Researcher: The target is a DUF192 domain-containing protein from Synechococcales: MNPPISNRLARWGALQACLLTLATAVGADQRAPSEPPQFLPIEAEWCLEPAAITTPPAATPCLQLEVPRTPRQYAWGMMGRPPLGALRGMWFRFEPASPVSFWMHRTLVPLDMVFLRGGRVIAIEASAPPCPRLPCPSYGPAEPADGVVELDGGEAERLGIRLGSAAALRWRGTSGRPDQGLASGSRHLSESQPAGPASTSSPPS

The starting binder is a nanobody: QVQLVESGGALVQPGGSLRLSCAASGFTGRIRAMRWYRQAPGKEREWVAGMTVSTGTTSYEDSVKGRFTISRDDARNTVYLQMNSLKPEDTAVYYCNVTIDKMYWGQGTQVTVSS

Structure prediction before any mutation:
């Protein structure tokens, strides 16, 4: 005599309904307010020098650069951004040249970080991975930087941007007086681990 | 919590030598970059020397090249600055700076070069 089959089907149906209800309720109730990613005007460009082995550019490629200007824009940076696309980036300026500490907290895609000083590339962090949860590593050269250009991961290699490459960045149609920027080079805002006063503060005098 | 403790600052005659130390503690993970800064009275803080740990690459401000050497002891999490051929212009408070998860600053050590 076979055991009754009807009890097995009832048990599985009840378990599936409970799991679906919990998943739906948690997802709907746990959504926290957040600000959308920032999209800044393209205000600068970096026209690349031809590489010795490049093929086949009809014209010199120019990166089109968004430029943060306010402390909030510096802190927000590329958080929540989808891929920038070819020849697109964000240019962070630091006046005077400062120690910089960049991270990938709340970024969605790998980024190249191109560190600049005196019109030259001084370091490249290639394809830094997204960091969805703290703690996140920070990136930055030991030498002071006066700029950082963030690109989609792999773009620096594709475009032939190397250590020592000339970085002739210029304003598009605007005589840009440099805003003051951040002294320490912190660029991503985080509630848990702000790179603010602790990493940017001057030593006591 | 991360702590940086500089030591080795002293009064020294021109042409003398000092070795500064910066002991780092209170963290997990790895130091990624190490730096020395200095601030003379009435002047802005200036970068002196740096090391990128992953590559071992060192760099120096022009005024100290050939006289100063940055180094490290990974076992002790300590950064050093060997300062040779000291000049009165090297008189400053010297600060250690490291990158781990973020940048951290030490409290500084006084170096005085007096003729």
């Amino acid at each position: 005599m076979n055991p009754p089959i009807s009890n097995r089907l009832a048990r599985w149906g009840a378990l599936q309904a409970c799991l679906l209800t919990l998943a739906t309720a948690v997802g709907a109730d746990q959504r926290a307010p957040s600000e959308p990613p920032q999209f800044l005007p393209i205000e600068a460009e970096w026209c690349l020098e031809p590489a010795a082995i490049t093929t086949p550019p009809a014209a010199t490629p120019c990166l089109q650069l968004e430029v943060p200007r306010t402390p909030r824009q510096y802190a927000w940076g590329m958080m929540g951004r989808p891929p920038l696309g070819a020849l697109r980036g964000m240019w962070f300026r630091f006046e005077p040249a400062s120690p910089v500490s960049f991270w990938m907290h709340r970024t969605l895609v790998p980024l190249d970080m191109v560190f600049l000083r005196g019109g030259r590339v001084i370091a490249i962090e290639a394809s830094a991975p997204p960091c969805p949860r703290l703690p996140c590593p920070s990136y930055g050269p030991a030498e002071p930087a006066d700029g950082v250009v963030e690109l989609d991961g792999g773009e620096a290699e594709r475009l032939g941007i190397r250590l020592g490459s000339a970085a002739a960045l210029r304003w598009r149609g605007t005589s840009g007086r440099p805003d003051q920027g951040l002294a320490s080079g912190s660029r991503h805002l985080s509630e848990s681990q702000p790179a603010g006063p602790a990493s940017t503060s001057s030593p006591p005098s | 919590q991360v702590q940086l403790v500089e030591s080795g600052g002293a009064l020294v005659q021109p042409g003398g030598s000092l070795r500064l130390s910066c002991a780092a503690s209170g963290f997990t993970g790895r130091i990624r970059a190490m730096r020395w800064y200095r601030q003379a009275p009435g002047k802005e803080r200036e970068w002196v020397a740096g090391m990128t740990v992953s590559t071992g690459t060192t760099s120096y401000e022009d005024s100290v090249k050939g006289r100063f050497t940055i180094s490290r002891d990974d076992a002790r999490n300590t950064v050093y600055l060997q300062m040779n051929s000291l000049k009165p212009e090297d008189t400053a408070v010297y600060y250690c700076n490291v990158t781990i998860d973020k940048m951290y600053w030490g409290q500084g050590t006084q170096v005085t070069v007096s003729s």

Numbering each chain sequentially, without an antibody scheme, how does it sit?

Modeller: All structures and effects on binding here come from computation, not experiment. The binder lies across target loops. Its Arg35 hydrogen-bonds to the backbone of target Pro141 and Ala142, and its Trp47 to that of Ala142. Binder Arg35, Tyr37 and Met103 gather around target Pro99, while CDR3 reaches target Ser138. This design is the reference until a mutant outranks it.

Researcher: What does p.Arg35Lys do? Besides hydrogen-bonding, this CDR1 arginine rests against target Pro99 and Ala142.

Modeller: It ranks far worse, with no reliable binding mode. Lysine keeps the charge but probably cannot replace the guanidinium's spread of hydrogen-bond donors.

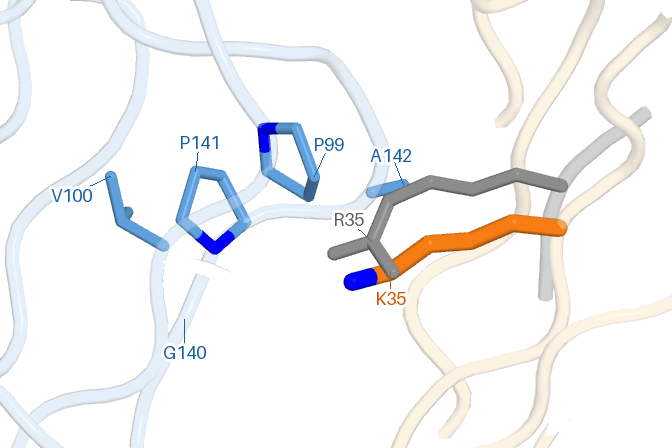
The p.Arg35Lys site near target Pro99, Pro141 and Ala142, with the old side chain gray, the new orange and the target blue. Here and below, any dashes link polar atoms that lie close in one sampled model; the description keeps to bonds found in a majority of the models.

Researcher: And p.Ser59Gly, where the CDR2 serine grazes target Glu143?

Modeller: The calculation strongly disfavors it and finds no dependable placement. So light a contact hardly explains that, though glycine may loosen the backbone.

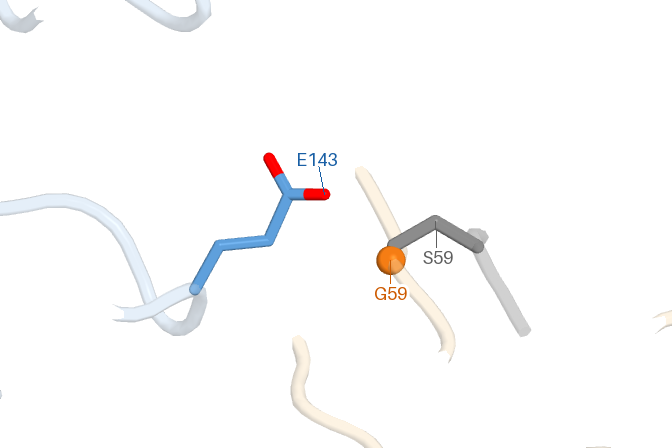
The p.Ser59Gly site with target Glu143.

Researcher: What about p.Thr58Ile + p.Met103Glu? Thr58 in CDR2 has no lasting target contact, and Met103 in CDR3 lies against target Pro99.

Modeller: The mutant scores far below the reference, its position uncertain. A charge beside proline could be costly, but the two mutations aren't separated.

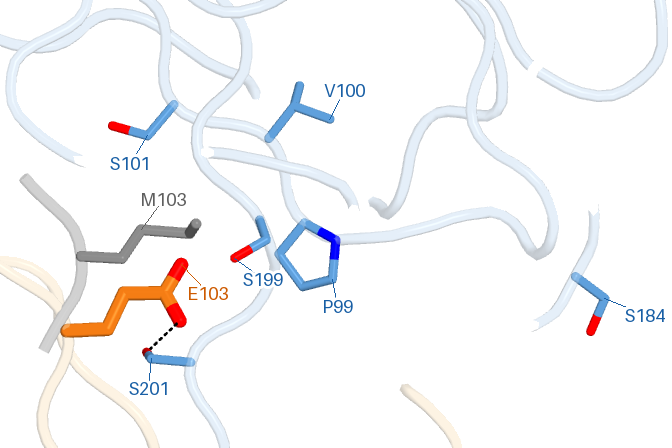
The p.Met103Glu site near target Pro99, Val100 and Ser101.

Researcher: Take p.Asp101Asn + p.Met103Glu, where Asp101's backbone also hydrogen-bonds to target Ser138.

Modeller: This is a much poorer predicted binder, with no convincing pose. Glu103 is common to both pairs and so is suspect, though never tested alone.

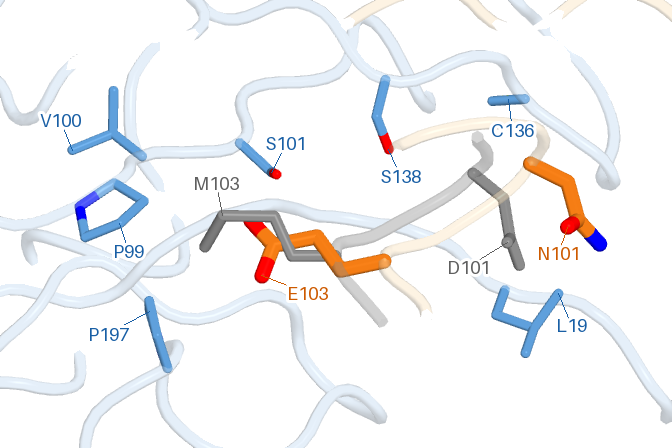
The p.Asp101Asn + p.Met103Glu sites near target Pro99 and Ser138.

Researcher: How does p.Gly50Phe fare? That CDR2 glycine just brushes target Ala142.

Modeller: It ranks far worse and cannot be placed confidently. The ring probably takes space the target loop needs.

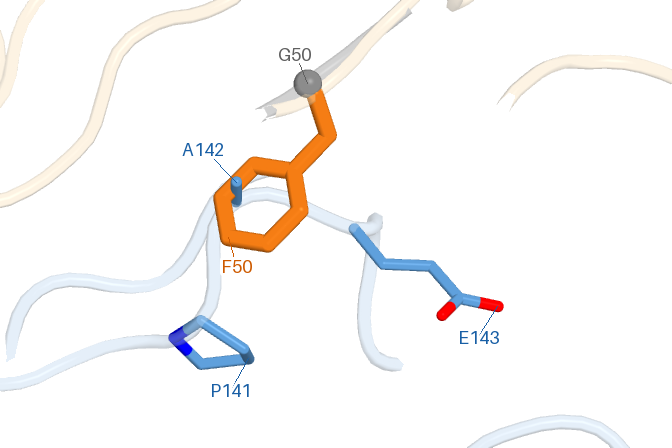
The p.Gly50Phe mutant laid onto the earlier pose, with target Pro141, Ala142 and Glu143.

Researcher: And p.Arg32Ala + p.Ala33Val in CDR1? Arg32 leans on target Pro137, and Ala33 on target Ala142.

Modeller: The pair is predicted to improve binding greatly and becomes the reference. The binder shifts, with Ala32 skimming target Ser138 and Val33 settling on Gly140. Binder Trp47 gains packing against Ala142 as Arg35 lets go of it. Valine may suit the exposed glycine backbone, or losing arginine's bulk may allow closer seating; neither mutation is isolated.

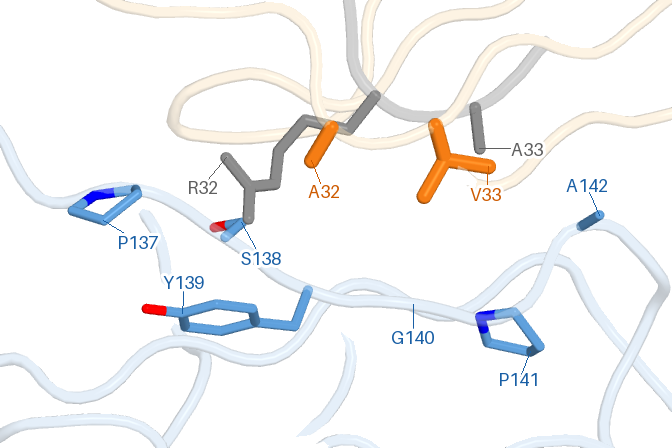
The p.Arg32Ala + p.Ala33Val sites along target Pro137 to Ala142.

Researcher: What of p.Met103Asn? The methionine now touches target Pro99 and Ser101.

Modeller: It ranks better and is carried forward. Asn103 still meets Pro99 and adds a hydrogen bond to its backbone. A neutral amide can donate to a carbonyl, unlike methionine or charged glutamate, which may explain the gain.

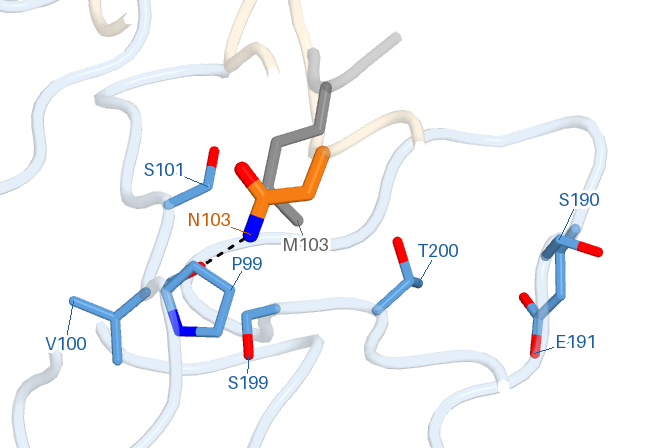
The p.Met103Asn site near target Pro99, Val100 and Ser101.

Researcher: And p.Asp101His, at the backbone link to target Ser138?

Modeller: It scores level with the reference, so Asp101 stays. The pose moves but the bond survives, presumably because it needs no particular side chain.

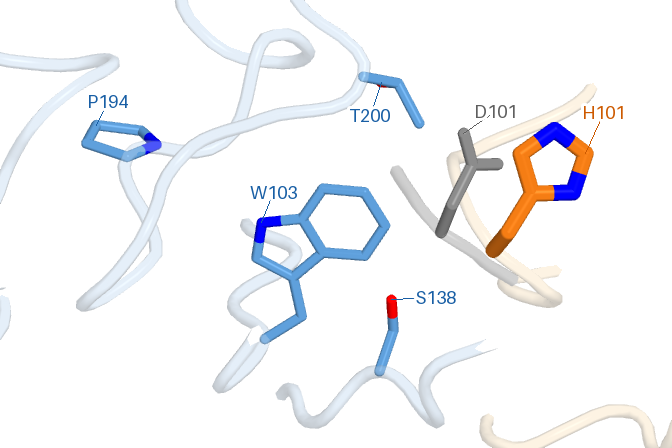
The p.Asp101His site near target Trp103 and Ser138.

Researcher: Does p.Ser54Arg matter? This CDR2 serine makes no consistent target contact.

Modeller: The calculation favors it, making it the new reference. Arg54 forms a salt bridge with Glu125 on a target strand, and in the adjusted pose binder Thr52 meets target Pro141. A long cationic side chain apparently reaches a partner that serine cannot.

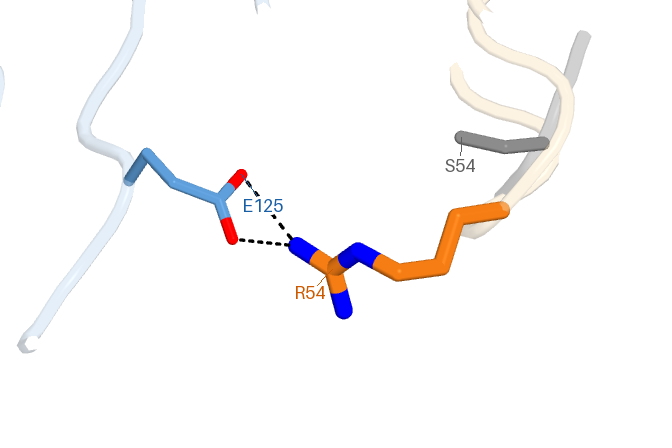
The p.Ser54Arg site with target Glu125.

Researcher: What about p.Asn97Ile in CDR3, which lightly touches target Pro99?

Modeller: The ranking is about the same, and Asn97 remains. Ile97 has no regular contact. As the binder shifts, its Arg35 gains a bond to target Val100's backbone and its Trp47 loses packing on Ala142, changes that may cancel.

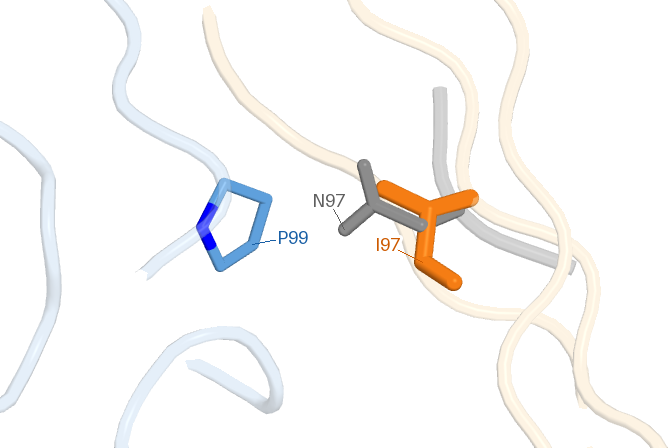
The p.Asn97Ile site with target Pro99.

Researcher: And p.Gly50Ile + p.Ile100Asn? Gly50 borders target Ala142, and Ile100's backbone in CDR3 bonds to target Ser138.

Modeller: They are predicted to impair binding severely, leaving no trustworthy pose. Crowding at position 50 would fit the phenylalanine result, but Asn100 may contribute.

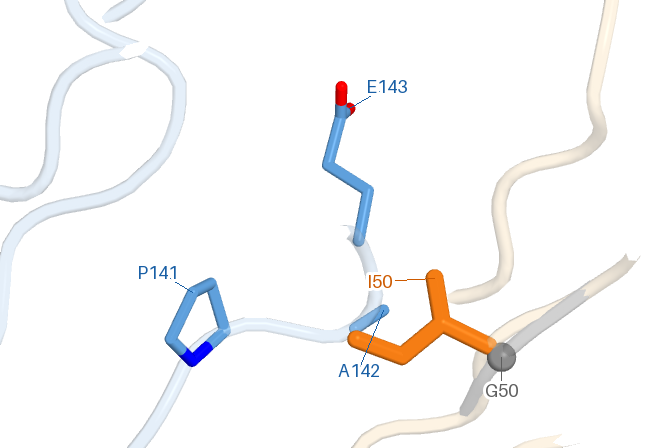
The p.Gly50Ile mutation laid onto the earlier pose, with target Pro141, Ala142 and Glu143.

Researcher: How about p.Arg54Lys, at the salt bridge to target Glu125?

Modeller: The calculation barely distinguishes them, and Arg54 stays. Lysine keeps the bridge in a shifted pose, so positive charge with enough reach seems sufficient here.

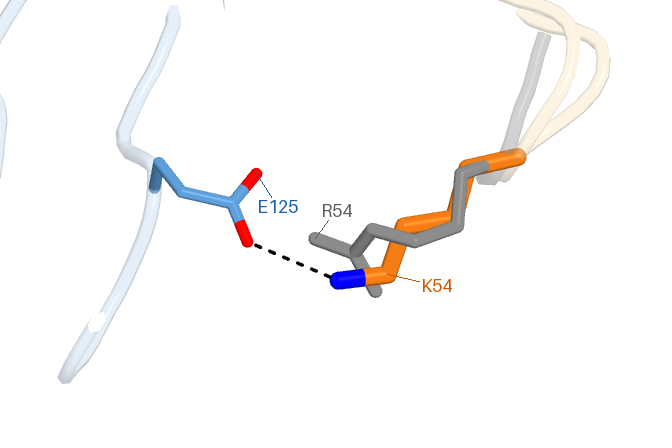
The p.Arg54Lys site with target Glu125.

Researcher: What does p.Val33Pro do to the residue resting on target Gly140?

Modeller: It scores far below the reference. Pro33 spreads across target Ser138, Tyr139 and Gly140, and the displaced binder gains contacts, including a backbone bond from its Ile31 to Ser138. However, binder Asn103 loses its bond to Pro99. That loss, or proline straining CDR1, may outweigh the additions.

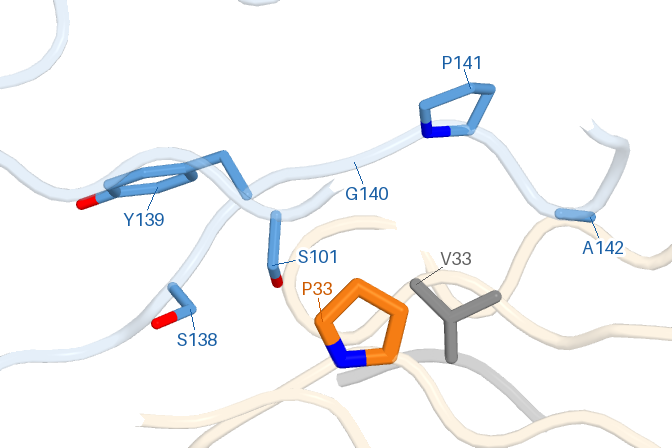
The p.Val33Pro site near target Ser138, Tyr139 and Gly140.

Researcher: And p.Thr52Ile? The CDR2 threonine sits against target Pro141 and Ala142.

Modeller: Predicted binding is essentially unchanged, so Thr52 stays. Isoleucine keeps both contacts, while a shift brings binder Arg45 and Trp105 onto target Pro203. Branched shape may count for more here than the hydroxyl.

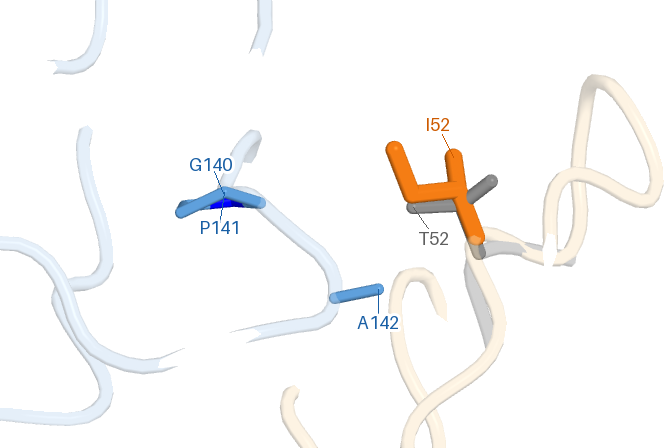
The p.Thr52Ile site with target Gly140, Pro141 and Ala142.

Researcher: Consider p.Thr99Asn + p.Ile100Pro in CDR3. Thr99 grazes target Ser101 and Ser138, and Ile100 has its backbone bond to Ser138.

Modeller: That mutant ranks far worse. Asn99 hydrogen-bonds to Ser101 and Pro100 keeps the backbone bond, but the binder moves, losing its Thr52 contact with Pro141 and a hydrogen bond from its Ser59 to target Glu143. Reshaping CDR3 may pull CDR2 away, and either mutation could be responsible.

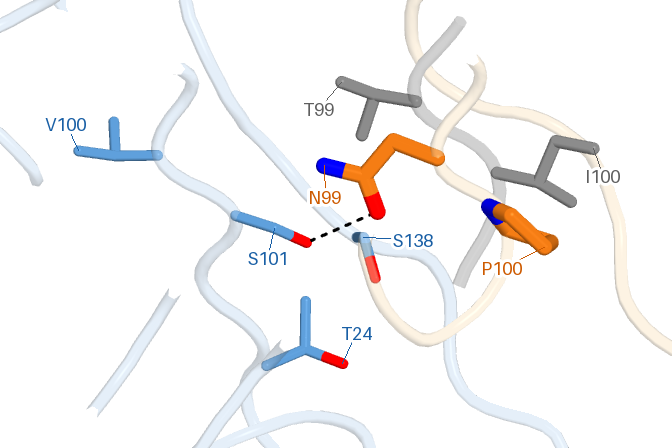
The p.Thr99Asn + p.Ile100Pro sites near target Ser101 and Ser138.

Researcher: And p.Arg35Tyr + p.Asn97Gly? Both old residues touch target Pro99, Asn97 only faintly, and Arg35 bonds to Pro141's backbone.

Modeller: This is a poorer predicted binder. Tyr35 still meets Pro99 but lacks the Pro141 bond, and Gly97 makes no stable contact. Despite some new packing in the shifted pose, binder Trp47 loses its hold on Ala142. The lost backbone bonds are a plausible cause, though the mutations aren't separated.

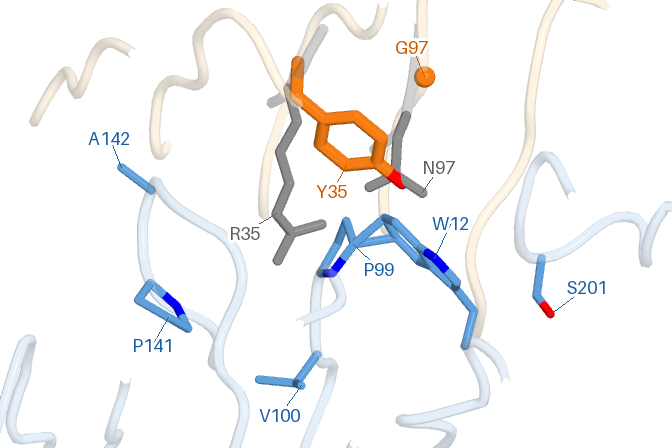
The p.Arg35Tyr + p.Asn97Gly sites near target Pro99, Pro141 and Ala142.

Researcher: What about p.Gly50Ala, next to target Ala142?

Modeller: It is heavily disfavored by the calculation, with no settled pose. Even a methyl seems too much, suggesting a very close approach or a backbone shape that needs glycine.

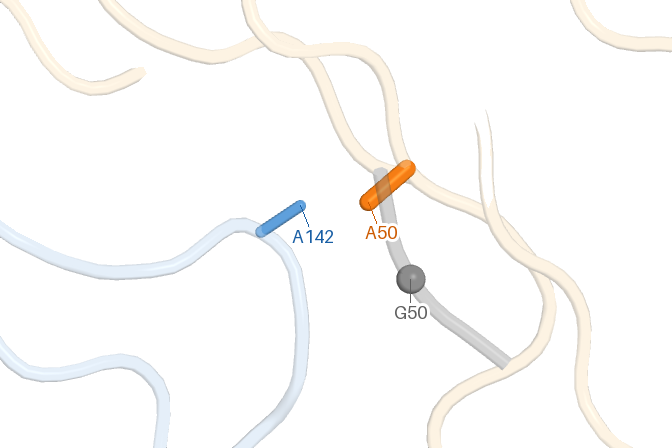
The p.Gly50Ala site with target Ala142.

Researcher: And p.Gly50Lys at that same light contact?

Modeller: It scores far below the reference and has no credible placement. Target Glu143 is nearby, but opposite charge apparently cannot make up for the lack of room.

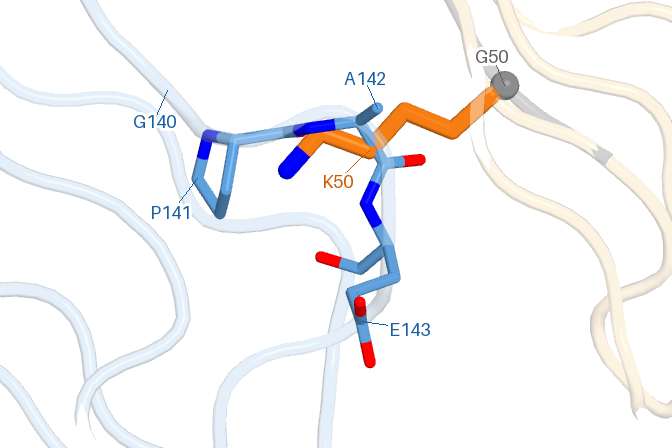
The p.Gly50Lys mutant laid onto the earlier pose, with target Gly140 to Glu143.

Researcher: Which design ranks best overall?

Modeller: The one carrying p.Arg32Ala + p.Ala33Val + p.Ser54Arg + p.Met103Asn. It ranks far above the start and has a confidently predicted interface. Its sequence is: QVQLVESGGALVQPGGSLRLSCAASGFTGRIAVMRWYRQAPGKEREWVAGMTVRTGTTSYEDSVKGRFTISRDDARNTVYLQMNSLKPEDTAVYYCNVTIDKNYWGQGTQVTVSS

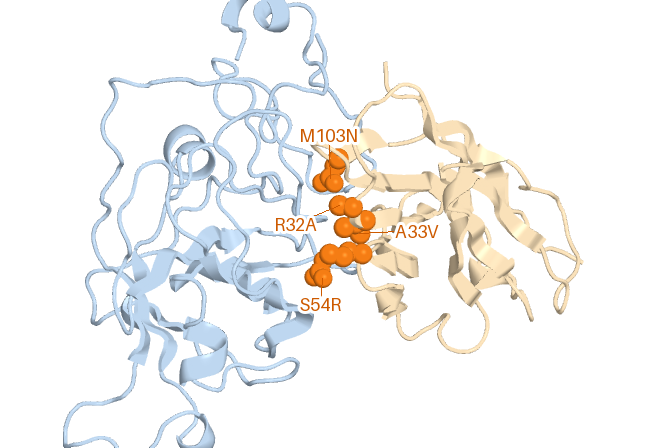
The whole final complex, with the target pale blue, the binder pale orange and side chains differing from the start as orange spheres.

Researcher: So what does this target want from a binder?

Modeller: The predictions favor a close fit to target Ser138 through Pro144 and around Pro99, with hydrogen bonds to exposed backbone. On the binder, that means Arg35 bonding to Pro141, Trp47 covering Ala142 to Pro144, and Tyr37 and a neutral amide at 103 against Pro99. They also favor Ala32 together with Val33, threonine or isoleucine at 52, and arginine or lysine at 54 for target Glu125. Binder Ser59 bonds to Glu143, the backbone at 100 and 101 holds Ser138, and Trp105 rests on target Pro197 and Ala198. Positions 97 and 101 tolerate the single swaps tried.

The predictions disfavor every side chain tried at 50, lysine at 35, glycine at 59 and proline at 33. Glutamate at 103, tyrosine at 35 and replacements at 100 are suspect, but appear only in pairs. Extra contacts seem to offer little when they displace the existing hydrogen bonds.